# A minibinder against citrate lyase acyl carrier protein

A tryptophan close to the C-terminus was the most distinctive residue of this site on the target, a bacterial citrate lyase acyl carrier protein. The site also took in a helix bearing small hydrophobic side chains and several basic ones. All structures and binding effects described here were model predictions, and experiments might show something different.

Target sequence: MEIKQHALAGTLESSDVQIMIAPANNGISIDLISDVKKQFGKQIEATVRQVLAAYAIENADVQVIDKGALDLVIKARAIAVVERAIEAKDLNWEVL

Starting binder: PTDEEILQKIKKAAVKKGKALGMSDIFADIDGSGVYSAVRELITKVPEENKIKFVERVFEIINQ

In silico complex, binder last:
């Protein structure tokens, strides 16, 4: 499945995460900005990659700006941004 | 229950879990607003027949 358009989900508010996604052709690239990157950066990235894999996305440029989001928030925002980027009509909430 | 009632329960559960894990020192003022906002974006798009399962999945994730 391919990313069809640029999309953004989430906010830069405390305890939230902003995720931007764009079409790409060189696999999945994740650029993470987080105050807790040293402690949780691999886990944050793994959650985003898990969502992309659930949609069978093989190519995407992703930017993640984390303001202390719980895993649930990261997962929810990743689903929302992917659904927007693939122009999904119905929410595939089961990815959650 | 309404989407708002569901969201308030989810918000409270996430705050309670964060306090039990001692996450308040890492996440300044974990009041559940991020959880509320993110789940609200999804729940408004979940068909009514699937909302119970969606809510169960959300609580399952919180309690991990």
């Amino acid at each position: 499945m391919e990313i069809k358009q640029h999309a953004l989900a989430g906010t830069l508010e405390s305890s939230d995460v902003q995720i931007m996604i764009a079409p790409a052709n060189n696999g999945i690239s994740i650029d993470l900005i987080s105050d807790v990157k040293k402690q949780f950066g691999k886990q944050i990235e793994a959650t985003v990659r898990q969502v992309l894999a659930a949609y069978a996305i093989e190519n995407a440029d992703v930017q993640v700006i984390d303001k202390g989001a719980l895993d649930l928030v990261i997962k929810a925002r990743a689903i929302a941004v992917v659904e927007r980027a693939i122009e999904a009509k119905d929410l595939n909430w089961e990815v959650l | 229950p309404t989407d708002e009632e569901i969201l308030q329960k989810i918000k409270k559960a996430a705050v309670k879990k964060g306090k039990a894990l001692g996450m308040s020192d890492i996440f300044a003022d974990i009041d559940g607003s991020g959880v509320y906002s993110a789940v609200r974006e999804l729940i408004t798009k979940v068909p009514e027949e699937n909302k119970i399962k969606f809510v169960e999945r959300v609580f399952e994730i919180i309690n991990q």

The 64-residue binder engaged mainly through its second and third helices. Helix 2 lay against the target's L72, V73, A76 and R77, while helix 3 covered that tryptophan, W93, along with the target's L72 and L96. Each design was made from the best one so far, the baseline, and compared with it.

## The hydrophobic faces of helices 2 and 3

L42I changed a leucine in binder helix 2 that rested on the target's A76 and L91. By the prediction, it probably left the binder holding the target less tightly, and it was not kept. Isoleucine touched the same residues, but the binder's E41 lost contact with target A80, and its K45 moved away from target R84. Branching next to the backbone may have suited this helical position less well.

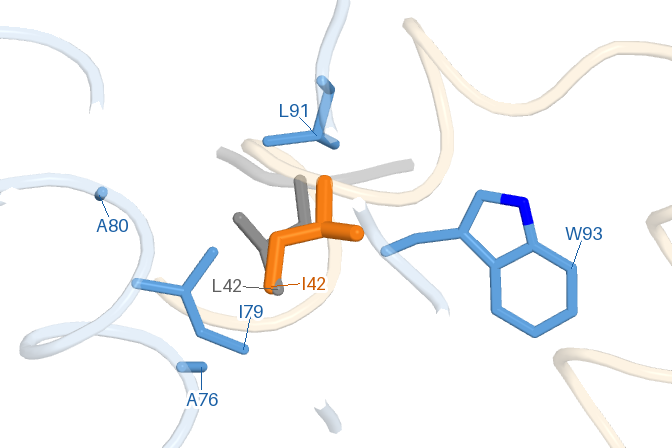
L42I beside target A76, I79, A80, L91 and W93, with the old side chain in gray, the new one in orange and target residues in blue. Throughout, dashed lines are the polar contacts of just the one model drawn; only those that persist from model to model count as bonds in the text.

I61W enlarged a helix 3 residue that lay against the target's L72 and L96. If this change was made, binding was expected to be poorer, so I61 stayed. Tryptophan kept both partners and reached target K75, while the binder's M23, I26 and F27 picked up target G68, V36 and K67, respectively. These added contacts did not explain the decline.

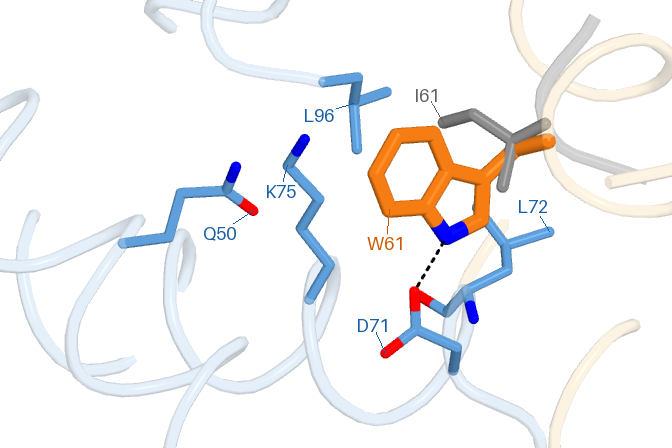
I61W with target Q50, D71, L72, K75 and L96.

F54Q put a polar amide in place of the helix 3 ring that met the target's W93 and L96. With this change, the modelled association seemed to deteriorate sharply, and F54 was retained. The binder could no longer be placed reliably on the target, which suggested that hydrophobic packing here helped anchor it.

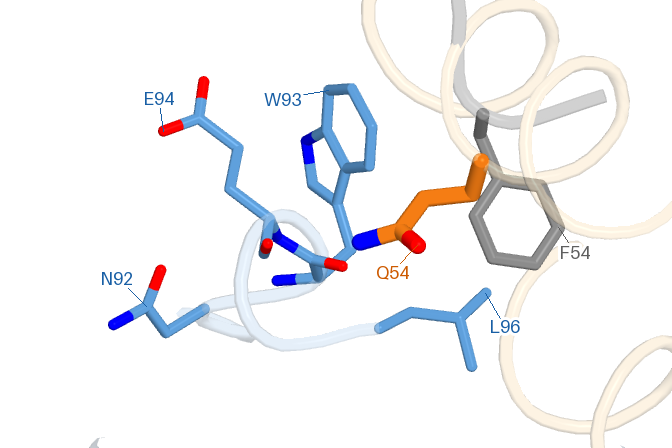
F54Q, laid onto the earlier design's pose, with target N92, W93, E94 and L96.

## Helix 1 and the patch around target L91 and W93

K9E reversed a charge in binder helix 1, where the lysine had no lasting contact with the target. It probably left predicted binding about as tight as before, and the baseline stood. The glutamate also stayed clear of the target, presumably too distant to matter.

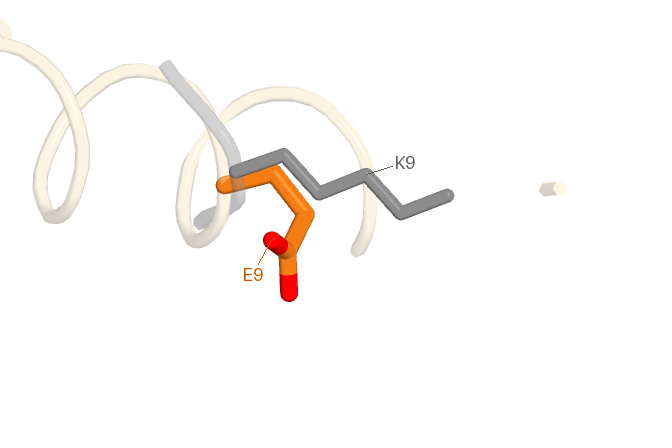
K9E, with no target residue near enough to be drawn.

L42V shortened the helix 2 leucine that sat on the target's A76 and L91. If valine took its place, computed binding was likely to be poorer, and the change was dropped. Both contacts survived, but valine is smaller than leucine and branches at the beta carbon like isoleucine, so it may have fitted less snugly or favored the helix less.

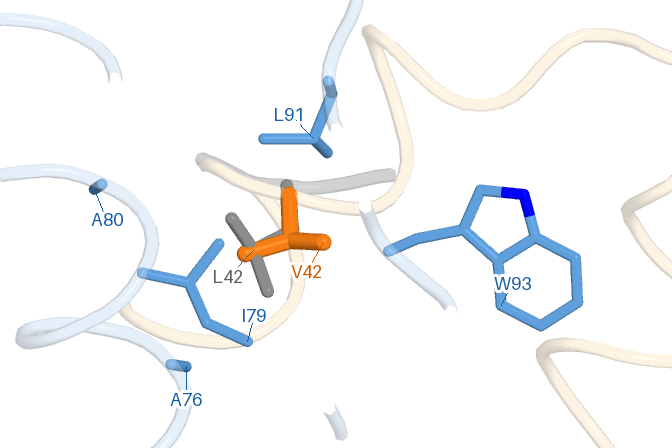
L42V with target A76, I79, A80, L91 and W93.

N50G removed a side chain early in helix 3 that leaned on the target's W93. With glycine there, the predicted association seemed to weaken greatly, so N50 remained. No dependable binding arrangement emerged. Glycine offered no side chain to the tryptophan and may also have loosened the helix.

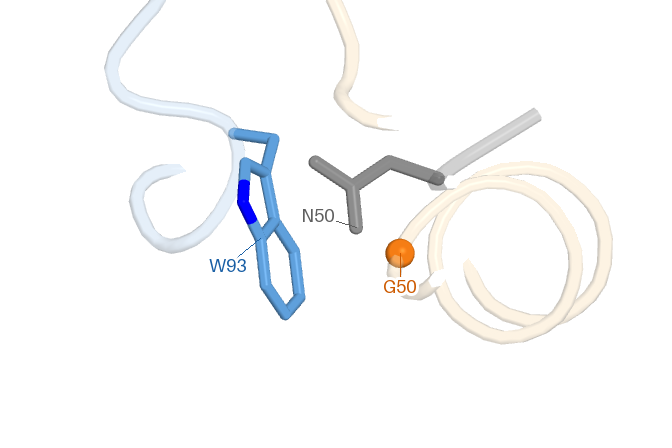
N50G with target W93.

K45E changed a helix 2 lysine that touched the target's L91 and sat near the like charge of target R84. In the model, it probably left the binder attached just as tightly, and it was not adopted. Glutamate kept the L91 contact and ended the charge conflict, but formed no salt bridge. The binder's M23, I26 and F27 gained contacts while its A38 lost target V73 and its E41 lost target A80, so gains and losses may have cancelled.

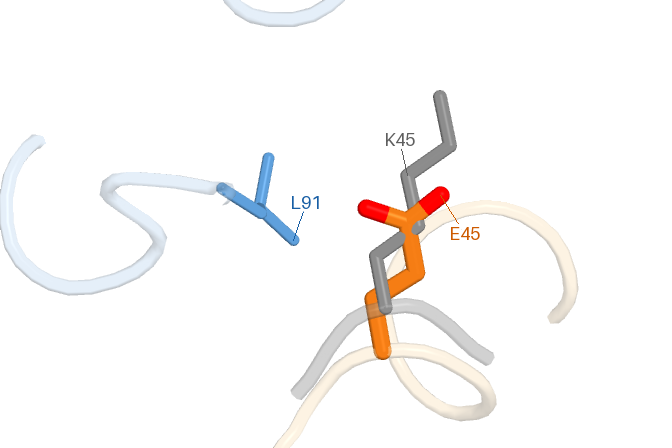
K45E with target L91.

## Helix 2 away from the contact face

I43F introduced an aromatic ring at a helix 2 position that made no consistent contact with the target. If this change was made, binding was predicted to be better, and the design became the baseline. The phenylalanine made no steady contact either, yet in the binder's loop M23 now met target F40 and I26 met target V36. The effect was probably indirect, with the larger side chain adjusting the binder's own packing.

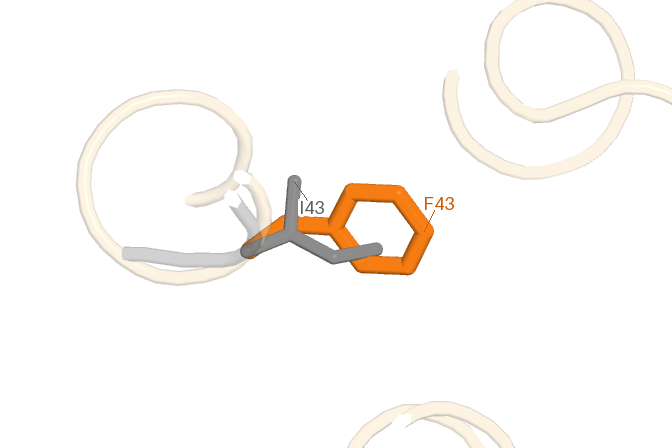
I43F, with no target residue close enough to be shown.

## The target's C-terminus

R57N shortened a helix 3 arginine that lay against the target's L96 and hydrogen-bonded to its backbone, despite being near the positive charge of target K75. With asparagine, the computed association seemed to deteriorate severely against the I43F baseline, and the change was discarded. The model found no convincing placement for the binder. Asparagine was probably too short to reach the end of the target chain, a loss that outweighed any relief from repulsion.

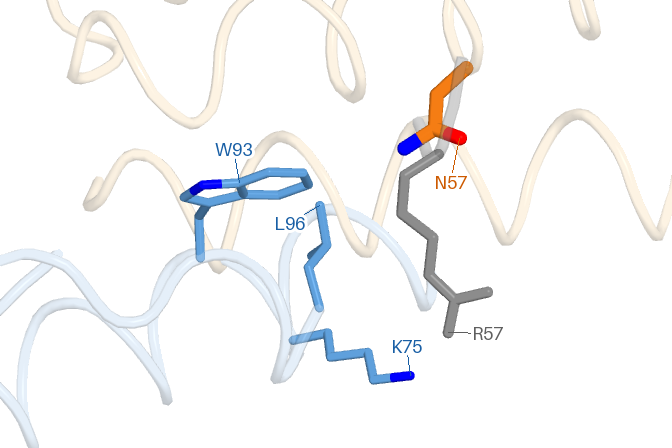
R57N, laid onto the earlier design's pose, with target K75, W93 and L96.

R57F replaced the same arginine, the partner of target L96, with a large hydrophobic ring. It probably left the binder far less tightly bound in the prediction, so R57 stayed. The binder's position was again uncertain. Neither a short polar group nor an aromatic one could stand in, suggesting that arginine's reach, together with its charge or hydrogen bonding, mattered.

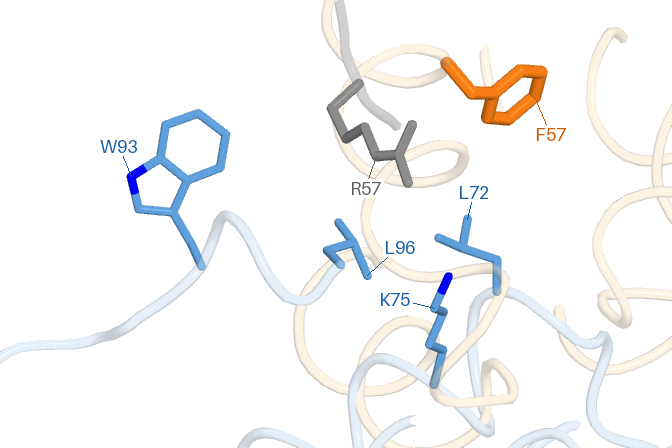
R57F, laid onto the earlier design's pose, with target L72, K75, W93 and L96.

## The surface from target A76 to W93

L42I was next made alongside F43, in a baseline where the leucine touched the target's A76, I79, A80 and L91. If isoleucine was used here, modelled binding was likely to be poorer, and the baseline was unchanged. The new side chain lost target A80, and the binder's M23 lost target F40. Leucine's shape appeared to be preferred in both backgrounds.

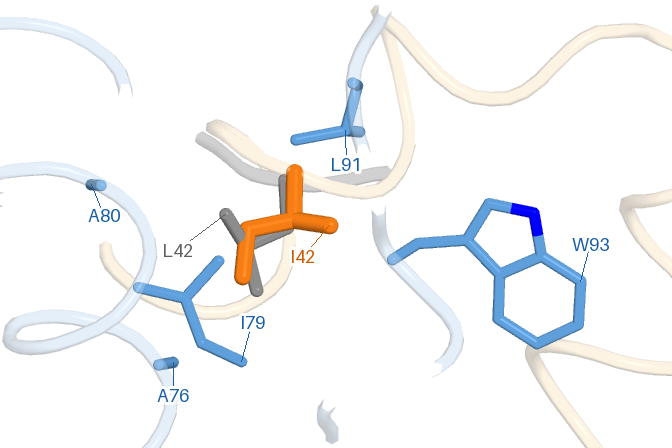
L42I with target A76, I79, A80, L91 and W93.

L42W put a much bulkier side chain where that leucine met the target's A76, I79, A80 and L91. With tryptophan, the predicted association seemed to fall off steeply, and L42 was kept. The complex had no trustworthy arrangement, probably because the ring was too large for the space against the target helix.

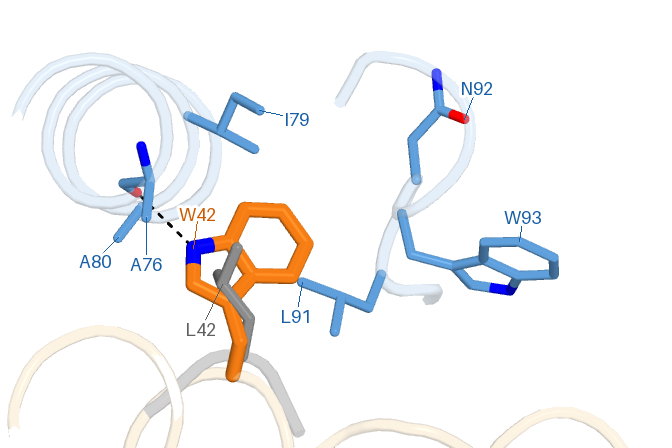
L42W with target A76, I79, A80, L91, N92 and W93.

N50I swapped the helix 3 asparagine beside the target's W93 for a hydrophobic residue. It probably left computed binding less tight, and it was set aside. Isoleucine still touched W93, so the contacts gave no clear reason. Its branched, nonpolar side chain may have been a poorer match for the early part of this helix.

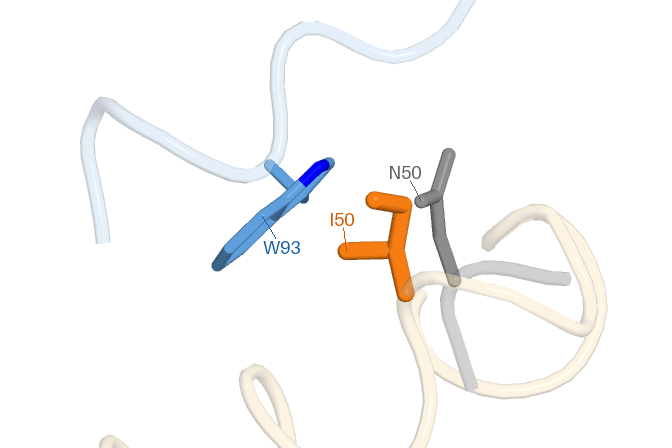
N50I with target W93.

N50D gave the same neighbor of target W93 a negative charge while nearly preserving its shape. If this change was made, binding was expected to be comparable, and the baseline kept N50. Aspartate stayed against W93 and added a hydrogen bond to it, while the binder's I26 lost target F40. Taken with glycine and isoleucine, this suggested that a short polar side chain suited the position, whether charged or neutral.

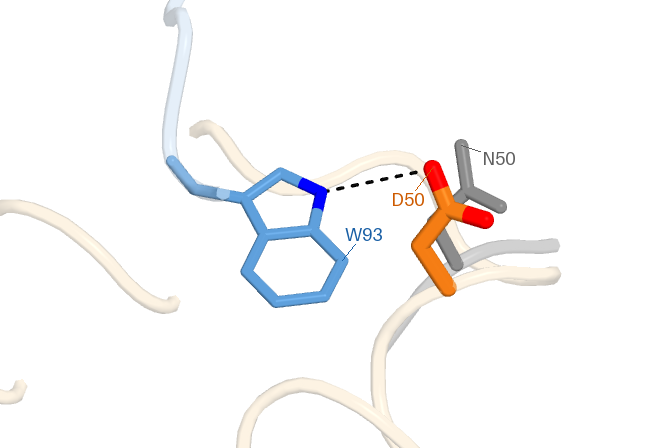
N50D with target W93.

## The polar edge from target E13 to D16

D31Y placed a large ring in the binder loop before helix 2, where aspartate only grazed the target's S14 and S15. With tyrosine, the modelled association seemed to worsen drastically, so D31 remained. The binder took up no reliable position. Such faint contacts hardly explained the loss, although aspartate may have supported the loop's shape, or tyrosine may have lacked room.

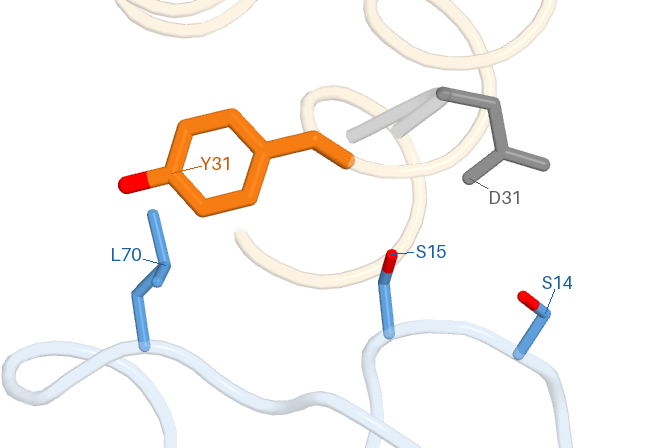
D31Y with target S14, S15 and L70.

G34K added a long, positive side chain early in helix 2, where glycine only brushed the target's S14, S15, D16, V73 and R77. By the prediction, it probably left the binder holding the target more tightly, and it joined I43F in the baseline. Lysine lay along the target's E13, S15 and D16, forming a salt bridge with E13 and a hydrogen bond to the backbone of S14.

Nearby, the binder's I30 met target L70 and its D31 gained a backbone hydrogen bond with target S15. The binder's I26 and F27 let go of target F40 and G68, respectively, and its K45 no longer sat close to target R84. The gain plausibly came from reaching an acidic edge that glycine had left largely unused.

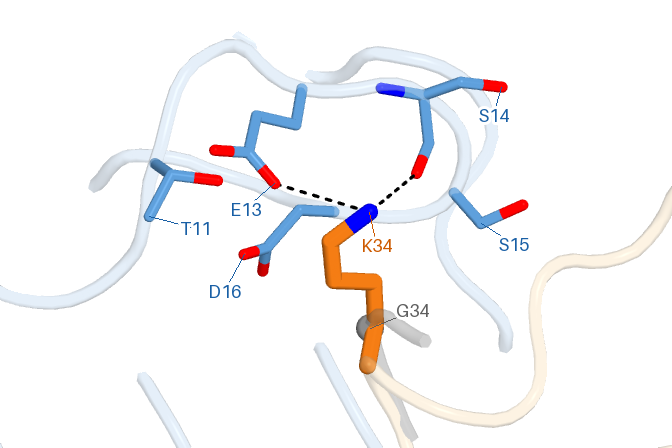
G34K with target T11, E13, S14, S15 and D16.

## The interface as a whole

The best design was G34K+I43F. It was predicted to bind far better than the starting binder, and its interface was modelled with confidence.

Final binder: PTDEEILQKIKKAAVKKGKALGMSDIFADIDGSKVYSAVRELFTKVPEENKIKFVERVFEIINQ

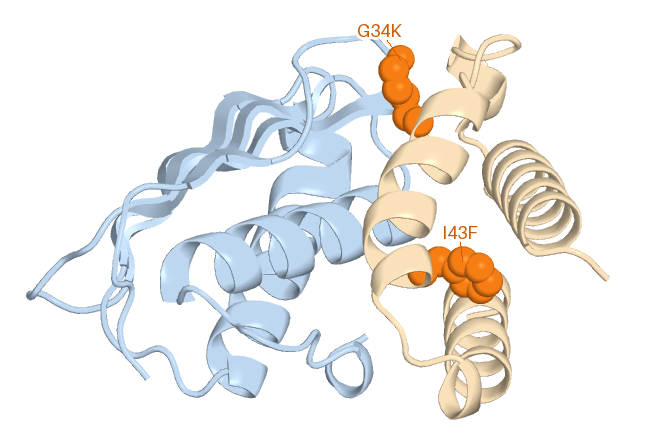
The final complex, with the target in pale blue, the binder in pale orange and the side chains changed by G34K+I43F as orange spheres.

The predictions favored a hydrophobic center with closely matched shapes. That meant leucine at binder position 42 against the target's A76, I79, A80 and L91, and phenylalanine at 54 against the target's W93 and L96. The binder's V39, V58, I61 and I62 surrounded target L72, and its V35 covered target V73, though of these only I61 was varied. Phenylalanine at 43 appeared to help from outside the contact face.

Around that center, the predictions favored a binder with lysine at 34 for the acidic edge, arginine at 57 beside the target's C-terminus, asparagine or aspartate at 50, and aspartate retained at 31. The binder's E41 formed salt bridges with target R77 and R84, and its S37 hydrogen-bonded to R77, but neither position was tested. Charge reversal at binder positions 9 and 45 made little predicted difference. The changes to avoid, by these predictions, were beta-branched residues at 42, bulky rings at 31, 42 or 61, glycine or isoleucine at 50, glutamine at 54, and asparagine or phenylalanine at 57.